The target is a DUF3489 domain-containing protein from Sphingopyxis sp.

Target sequence: MSDNNSTERTPSKASIVEAMLTKAPGATIADMNAATGWQLHSCRAFLTGLRKKGKVIERTKRKDGSSCYRIVRPRKAVADLPAAAGEDQV

Starting minibinder sequence: MRRLIRSIRRDLRGMRHMFGSARDFYDMIRLMLIEIGIPESLYRRIFRAFREDAREMMRMLAASQ

Modelled complex:
Amino acid sequence: MSDNNSTERTPSKASIVEAMLTKAPGATIADMNAATGWQLHSCRAFLTGLRKKGKVIERTKRKDGSSCYRIVRPRKAVADLPAAAGEDQV
Amino acid sequence: MRRLIRSIRRDLRGMRHMFGSARDFYDMIRLMLIEIGIPESLYRRIFRAFREDAREMMRMLAASQ
């Protein structure tokens, strides 16, 4: 019976944001705020939390100047990331 | 302080499915405080305000097993 479940499982707000970040072209902070109702600082903290869990999050600029974030699929080859850090050279 | 705590608590409710431990819970609070710009000297006070929230979350995690 697949014809009438208008309320399938409701994804958590965190899951909604991860899905938005996984799809091209990603999501801005405003997109995350609109989807969740989280304050802007909470959206930013969530992104940092994902990074700490091992997600690689790419940041790009949209034509309107807003930053857009996208989870890129890690391929254990995150080493392609220039180790620009060679540590703090200062 | 009371409004700050309430605001953080509200947003945390939407994230609780991500938390598998009290450490995860407090780590997210810390990240929010950094984004808000709260001085680190206030963190212990703020974390204390969330002790009951953390205990409730842990009870709910245990009950869902």

All structures and effects on binding described here are computed, and none has been tested by experiment.

Once M15Q + M32E is made, the predicted interaction with the target is severely undermined. In the starting design, binder Met15 on helix 1 packs against target Trp38, Ser42 and Phe46, while Met32 on helix 2 meets target Ser42 and Ala45. The mutant has no reliable bound pose. Polar groups probably suit this largely nonpolar patch poorly, though either mutation could be responsible. The starting design remains the incumbent.

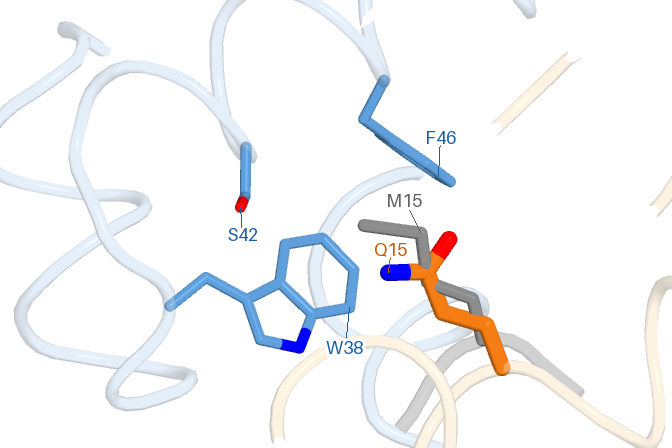
M15Q laid onto the earlier pose beside target Trp38, Ser42 and Phe46, with the old side chain gray, the new one orange and target residues blue. In every panel, a dashed line is a polar contact in that particular model; the text counts only contacts that most of the models share.

In the calculations, L31I + E35M appears to compromise binding. On helix 2, Ile31 keeps leucine's contacts with target Ala45 and Thr48 but no longer reaches Lys52. Met35 retains target Arg44 and Ala45 but loses His41, and binder Met32 slips off Ala45. Shorter reach and the loss of a negative charge could both contribute, and neither mutation is kept.

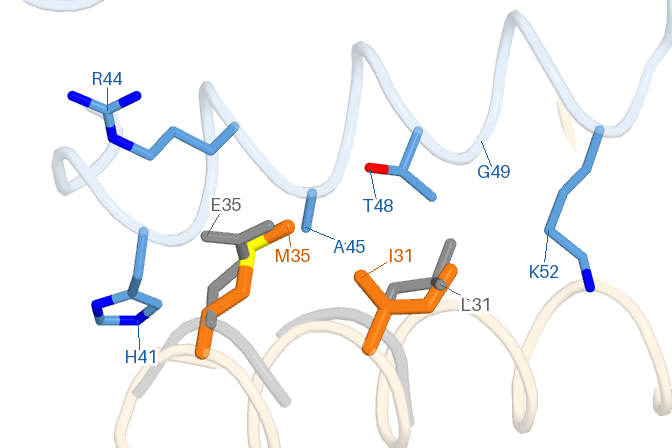
L31I and E35M with target His41, Arg44, Ala45, Thr48, Gly49 and Lys52.

E35V likely makes the binder looser than the incumbent, according to the model. Valine still touches target His41 and Arg44 but misses Ala45, and new contacts from binder His17 to target Ser12 and Ala14 do not compensate. Glutamate may suit this basic neighborhood better than a nonpolar residue, even without a modeled salt bridge. Glu35 stays.

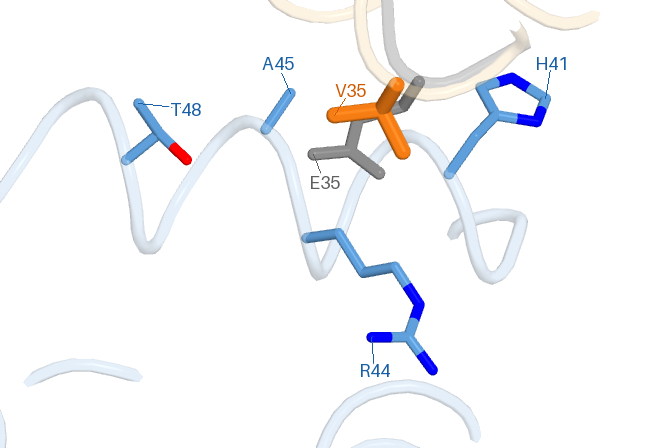
E35V with target His41, Arg44, Ala45 and Thr48.

M18F + I36T is flagged as probably indistinguishable from the incumbent in predicted binding. Binder Met18, on helix 1, lies against target Ala14 and Phe46. Phenylalanine gives up Ala14 but spreads over Phe46, Gly49, Leu50 and Lys53, adding a backbone hydrogen bond to Lys53. On helix 2, Thr36 only grazes target His41, where isoleucine packs. The mutations may offset each other or both be neutral, and neither is adopted.

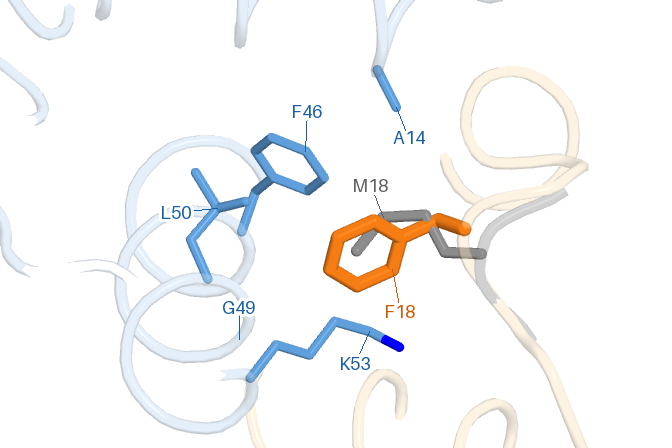
M18F with target Ala14, Phe46, Gly49, Leu50 and Lys53.

Probably, H17D + L31Y leaves the binder holding the target more tightly in the model. On helix 1, Asp17 hydrogen-bonds to target Ser12, which histidine merely packs against. Tyr31 keeps target Ala45, Thr48 and Lys52 and adds Gly49, whose lack of a side chain plausibly leaves room for a flat ring. Binder Glu35 loses target Ala45. This mutant cannot apportion the gain between its mutations, and both enter the new incumbent.

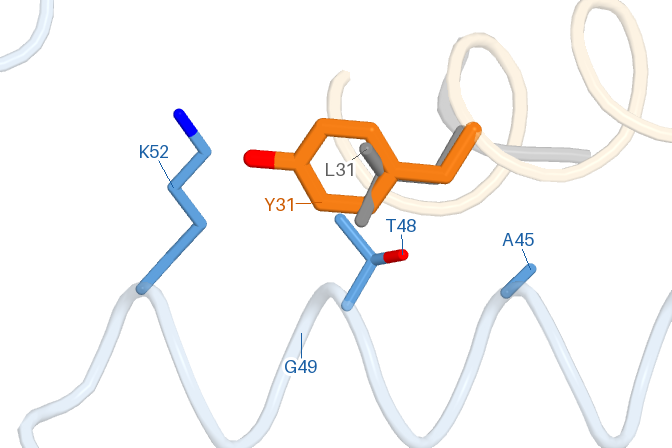
L31Y with target Ala45, Thr48, Gly49 and Lys52.

With M18D + Y31W in place, the modeled interaction is greatly weakened, and no dependable pose emerges. In the incumbent, binder Met18 packs against target Ala14, Phe46 and Lys53. Aspartate would bring a charge to this mostly hydrophobic spot, while tryptophan may be too bulky for the surface under Tyr31. The causes cannot be separated, and the incumbent stands.

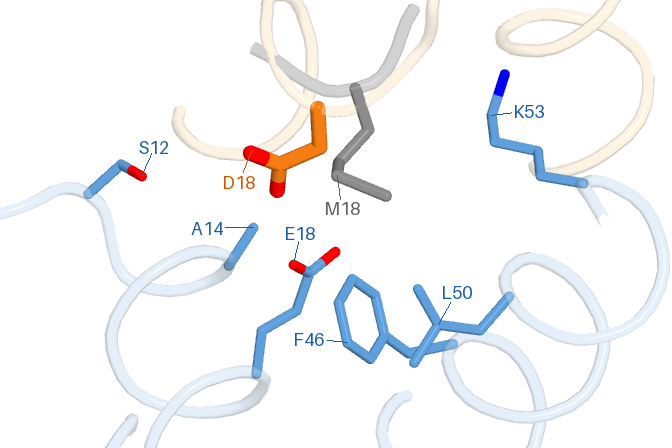
M18D laid onto the earlier pose, with target Ser12, Ala14, Glu18, Phe46, Leu50 and Lys53.

Computationally, I36L appears to be neutral. Leucine packs against target His41 as isoleucine does, and binder Met18 picks up target Leu50 without evident benefit. Position 36 seems indifferent to where its aliphatic side chain branches. Ile36 is retained.

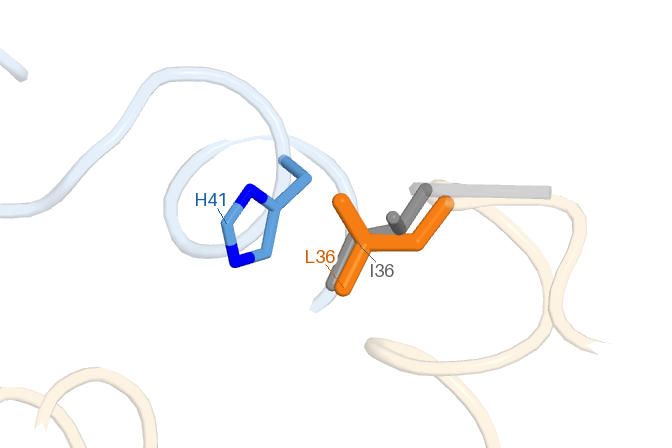
I36L beside target His41.

G14D + D17G is expected to make the binder looser than the incumbent. Gly14, on helix 1, forms a backbone-to-backbone hydrogen bond with target Ala14. Aspartate trades this for a salt bridge with target Lys13 and a hydrogen bond to Trp38, packing against both. Gly17 loses the bond to target Ser12, and binder Met15 leaves Ser42. The new polar contacts apparently cannot repay these losses, and the pair is dropped.

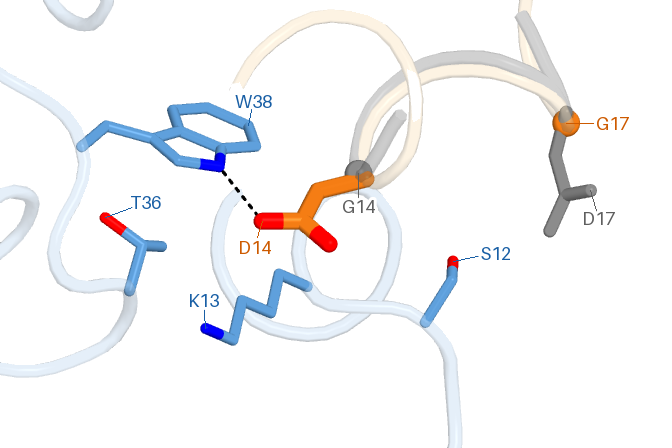
G14D and D17G with target Ser12, Lys13, Thr36 and Trp38.

The prediction flags D11K + M32K as probably far looser than the incumbent, with no credible bound arrangement. Binder Asp11, on helix 1, packs against target Trp38 and Ser42, makes a backbone hydrogen bond to Trp38, and hydrogen-bonds to Ser42 and the Gln39 backbone. Lysine cannot accept hydrogen bonds as a carboxylate does. A second lysine would put charge where Met32 meets target His41, Ser42 and Ala45. Either could be disruptive, and both are discarded.

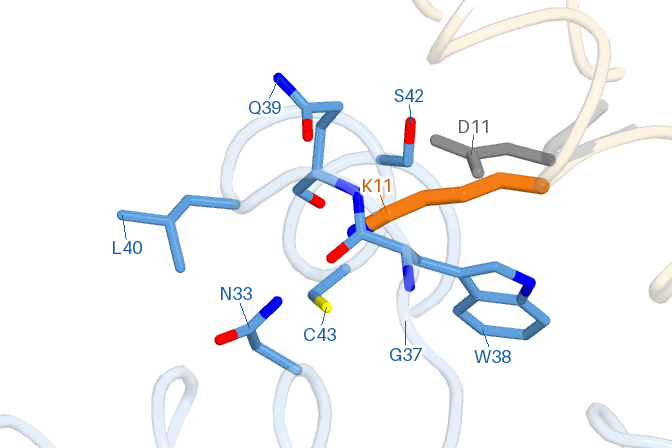
D11K laid onto the earlier pose, with target Asn33, Gly37, Trp38, Gln39, Leu40, Ser42 and Cys43.

Y31M probably leaves the binder gripping the target less tightly, as modeled. Methionine touches target Ala45, Thr48, Gly49 and Lys52 just as tyrosine does, and binder Asp27 even gains a salt bridge with Lys52. The contacts alone do not explain the decline, but a flexible chain may cover this surface less well than a rigid ring. Tyr31 stays.

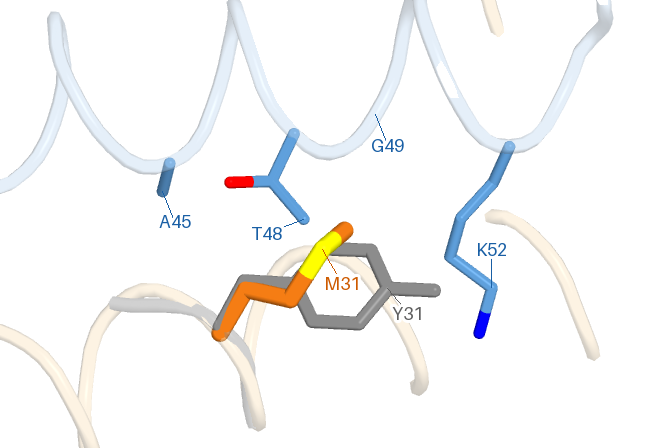
Y31M with target Ala45, Thr48, Gly49 and Lys52.

Once M28I + M32L is introduced, the computed interaction is undermined. Binder Met28, on helix 2, packs against target Ala45 and Phe46, whereas isoleucine only brushes Ala45 and Gly49. Leu32 preserves methionine's contacts. Elsewhere, binder Asp11 gains a hydrogen bond to target Gln39, and Met18 shifts from target Ala14 toward Gly49 and Leu50. Lost reach at position 28 is the likelier cause, though it is not isolated. Both methionines remain.

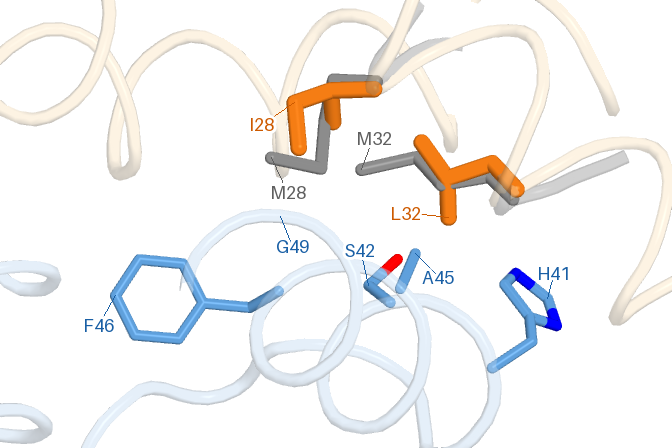
M28I and M32L with target His41, Ser42, Ala45, Phe46 and Gly49.

By the model's estimate, D11E + Y31L appears to compromise binding. The longer Glu11 keeps the hydrogen bonds to target Ser42 and the Gln39 backbone but loses the backbone bond to Trp38. It stops packing against Ser42, as do binder Met15 and Met32, and Leu31 misses target Gly49. Gains elsewhere, including a salt bridge from binder Glu35 to target Arg44, fall short. Either mutation may contribute, and neither is kept.

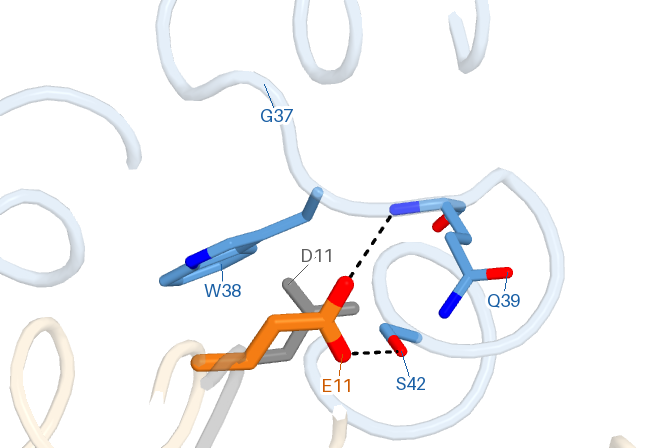
D11E with target Gly37, Trp38, Gln39 and Ser42.

Y31I likely yields a looser binder than the incumbent in the prediction. Isoleucine holds target Ala45 and Thr48 but reaches neither Gly49 nor Lys52. Hydrophobicity alone seems insufficient here, since the short, branched side chain covers less of the target helix. The incumbent is unchanged.

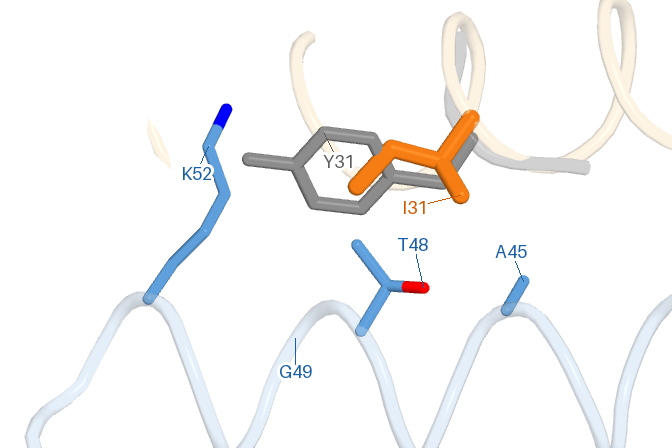
Y31I with target Ala45, Thr48, Gly49 and Lys52.

Y31E is flagged as probably looser than the incumbent in computed binding. Glutamate packs against target Ala45 and Thr48 and forms a salt bridge with Lys52, but gives up Gly49. The charge pair is presumably worth less than the packing that the ring supplies, so tyrosine is retained.

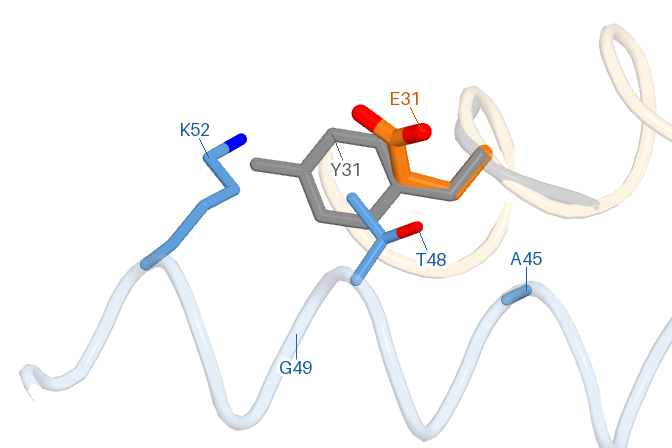
Y31E with target Ala45, Thr48, Gly49 and Lys52.

Y31F is predicted to leave the binder holding the target about as tightly as before. Phenylalanine reproduces tyrosine's contacts with target Ala45, Thr48, Gly49 and Lys52. Given the declines with methionine, isoleucine and glutamate, this suggests that the six-membered ring matters and the hydroxyl adds little. Tyr31 remains in the incumbent.

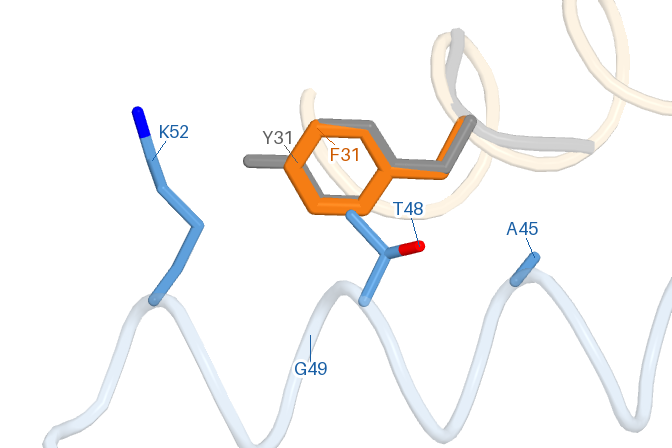
Y31F with target Ala45, Thr48, Gly49 and Lys52.

After D11L + E35H, the predicted interaction is badly undermined, and the binder finds no well-defined pose. A leucine side chain cannot reproduce the hydrogen bonds of Asp11 to target Ser42 and the Gln39 backbone. His35 removes the negative charge beside target His41 and Arg44. Both losses plausibly contribute, and the two acidic residues stay.

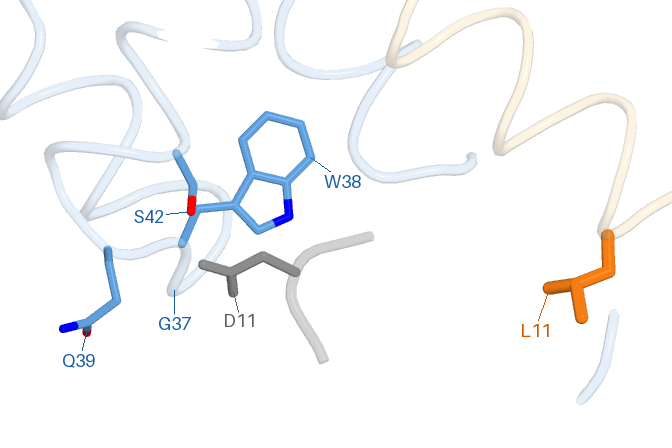
D11L laid onto the earlier pose, with target Gly37, Trp38, Gln39 and Ser42.

In the model, R16L appears to boost binding. Neither arginine nor leucine at this helix 1 position touches the target consistently, so the effect is presumably indirect, perhaps through helix positioning or reduced positive charge. Binder Gly14 gains a backbone-to-backbone hydrogen bond with target Lys13, Asp17 bonds to target Ser15, and Glu35 regains target Ala45. Binder Met15 loses target Ser42, while target Lys53 loses its packing with binder Met18 and its salt bridge with binder Asp24. This mutant becomes the incumbent.

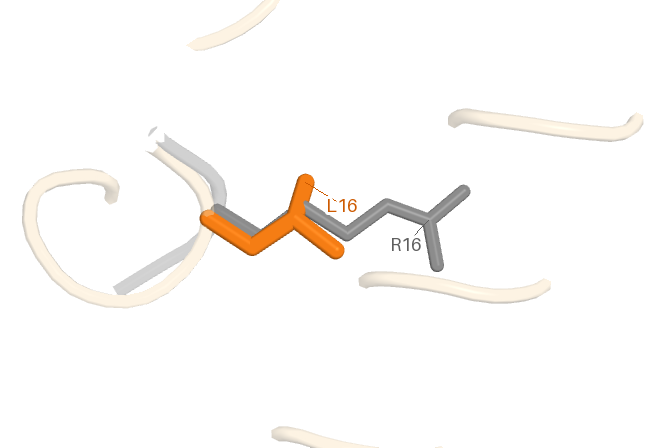
R16L, with no target residue close enough to be drawn.

S7N likely makes the binder neither tighter nor looser than the incumbent, by prediction. On helix 1, serine hydrogen-bonds to target Gln39, whereas asparagine packs against it and binder Asp11 gains a hydrogen bond to it. One polar contact may simply stand in for another. Ser7 is kept.

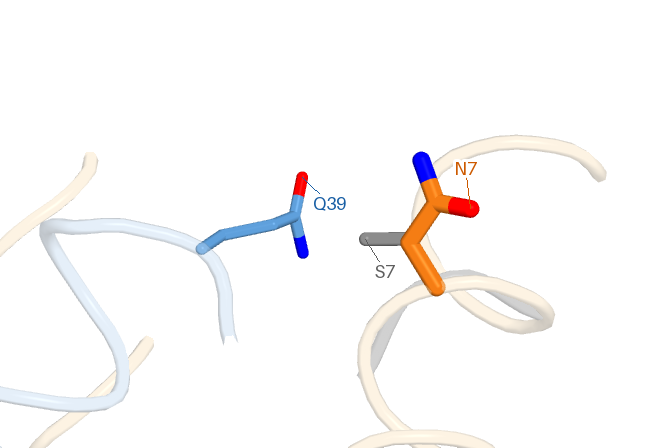
S7N beside target Gln39.

The calculation flags M18Q + M28P as probably much looser than the incumbent. Gln18 retains target Phe46 and the backbone bond to Lys53, and adds Ala14. Pro28 loses target Phe46 and scarcely meets Ala45. Binder Met32 gains target His41, but Gly14 loses target Lys13 and Glu35 loses target Ala45. Proline may distort helix 2, although a penalty for polar glutamine beside Phe46 cannot be excluded. Neither mutation is adopted.

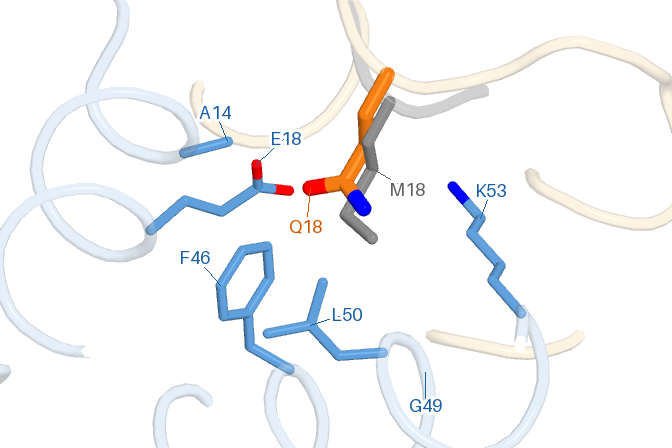
M18Q with target Ala14, Glu18, Phe46, Gly49, Leu50 and Lys53.

The best design overall carries R16L + H17D + L31Y. It is predicted to bind far better than the starting design, and its interface is modeled with confidence.

Final sequence: MRRLIRSIRRDLRGMLDMFGSARDFYDMIRYMLIEIGIPESLYRRIFRAFREDAREMMRMLAASQ

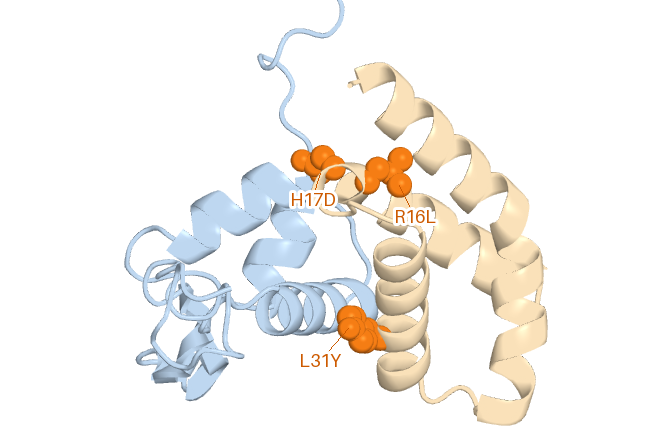
The final complex, with the target pale blue, the binder pale orange and side chains that differ from the start shown as orange spheres.

Against this target, the predictions favor a hydrophobic center bordered by hydrogen bonds. Binder Met15, Met18, Met28 and Met32 cover the surface formed by target Trp38, Ser42, Ala45 and Phe46, which appears to want nonpolar side chains with good reach. The clearest preference is at binder position 31, where tyrosine or phenylalanine lies along target Ala45, Thr48, Gly49 and Lys52.

At the margins, the favored binder residues are Asp11 against target Trp38, Gln39 and Ser42, Gly14 against the backbone of target Lys13 and Ala14, Asp17 at target Ser12 and Ser15, and Glu35 beside target His41 and Arg44. Leucine is preferred to arginine at binder position 16 despite making no steady contact, while positions 7 and 36 tolerate conservative changes.

The predictions argue against replacing Asp11 or Glu35, putting polar or charged residues in the methionine cluster, placing isoleucine or proline at position 28, and removing the ring at position 31. Apart from the results at positions 31 and 35, these cautions rest on paired mutations and are less certain. An added salt bridge is no assurance of better predicted binding when packing or hydrogen bonds are lost with it.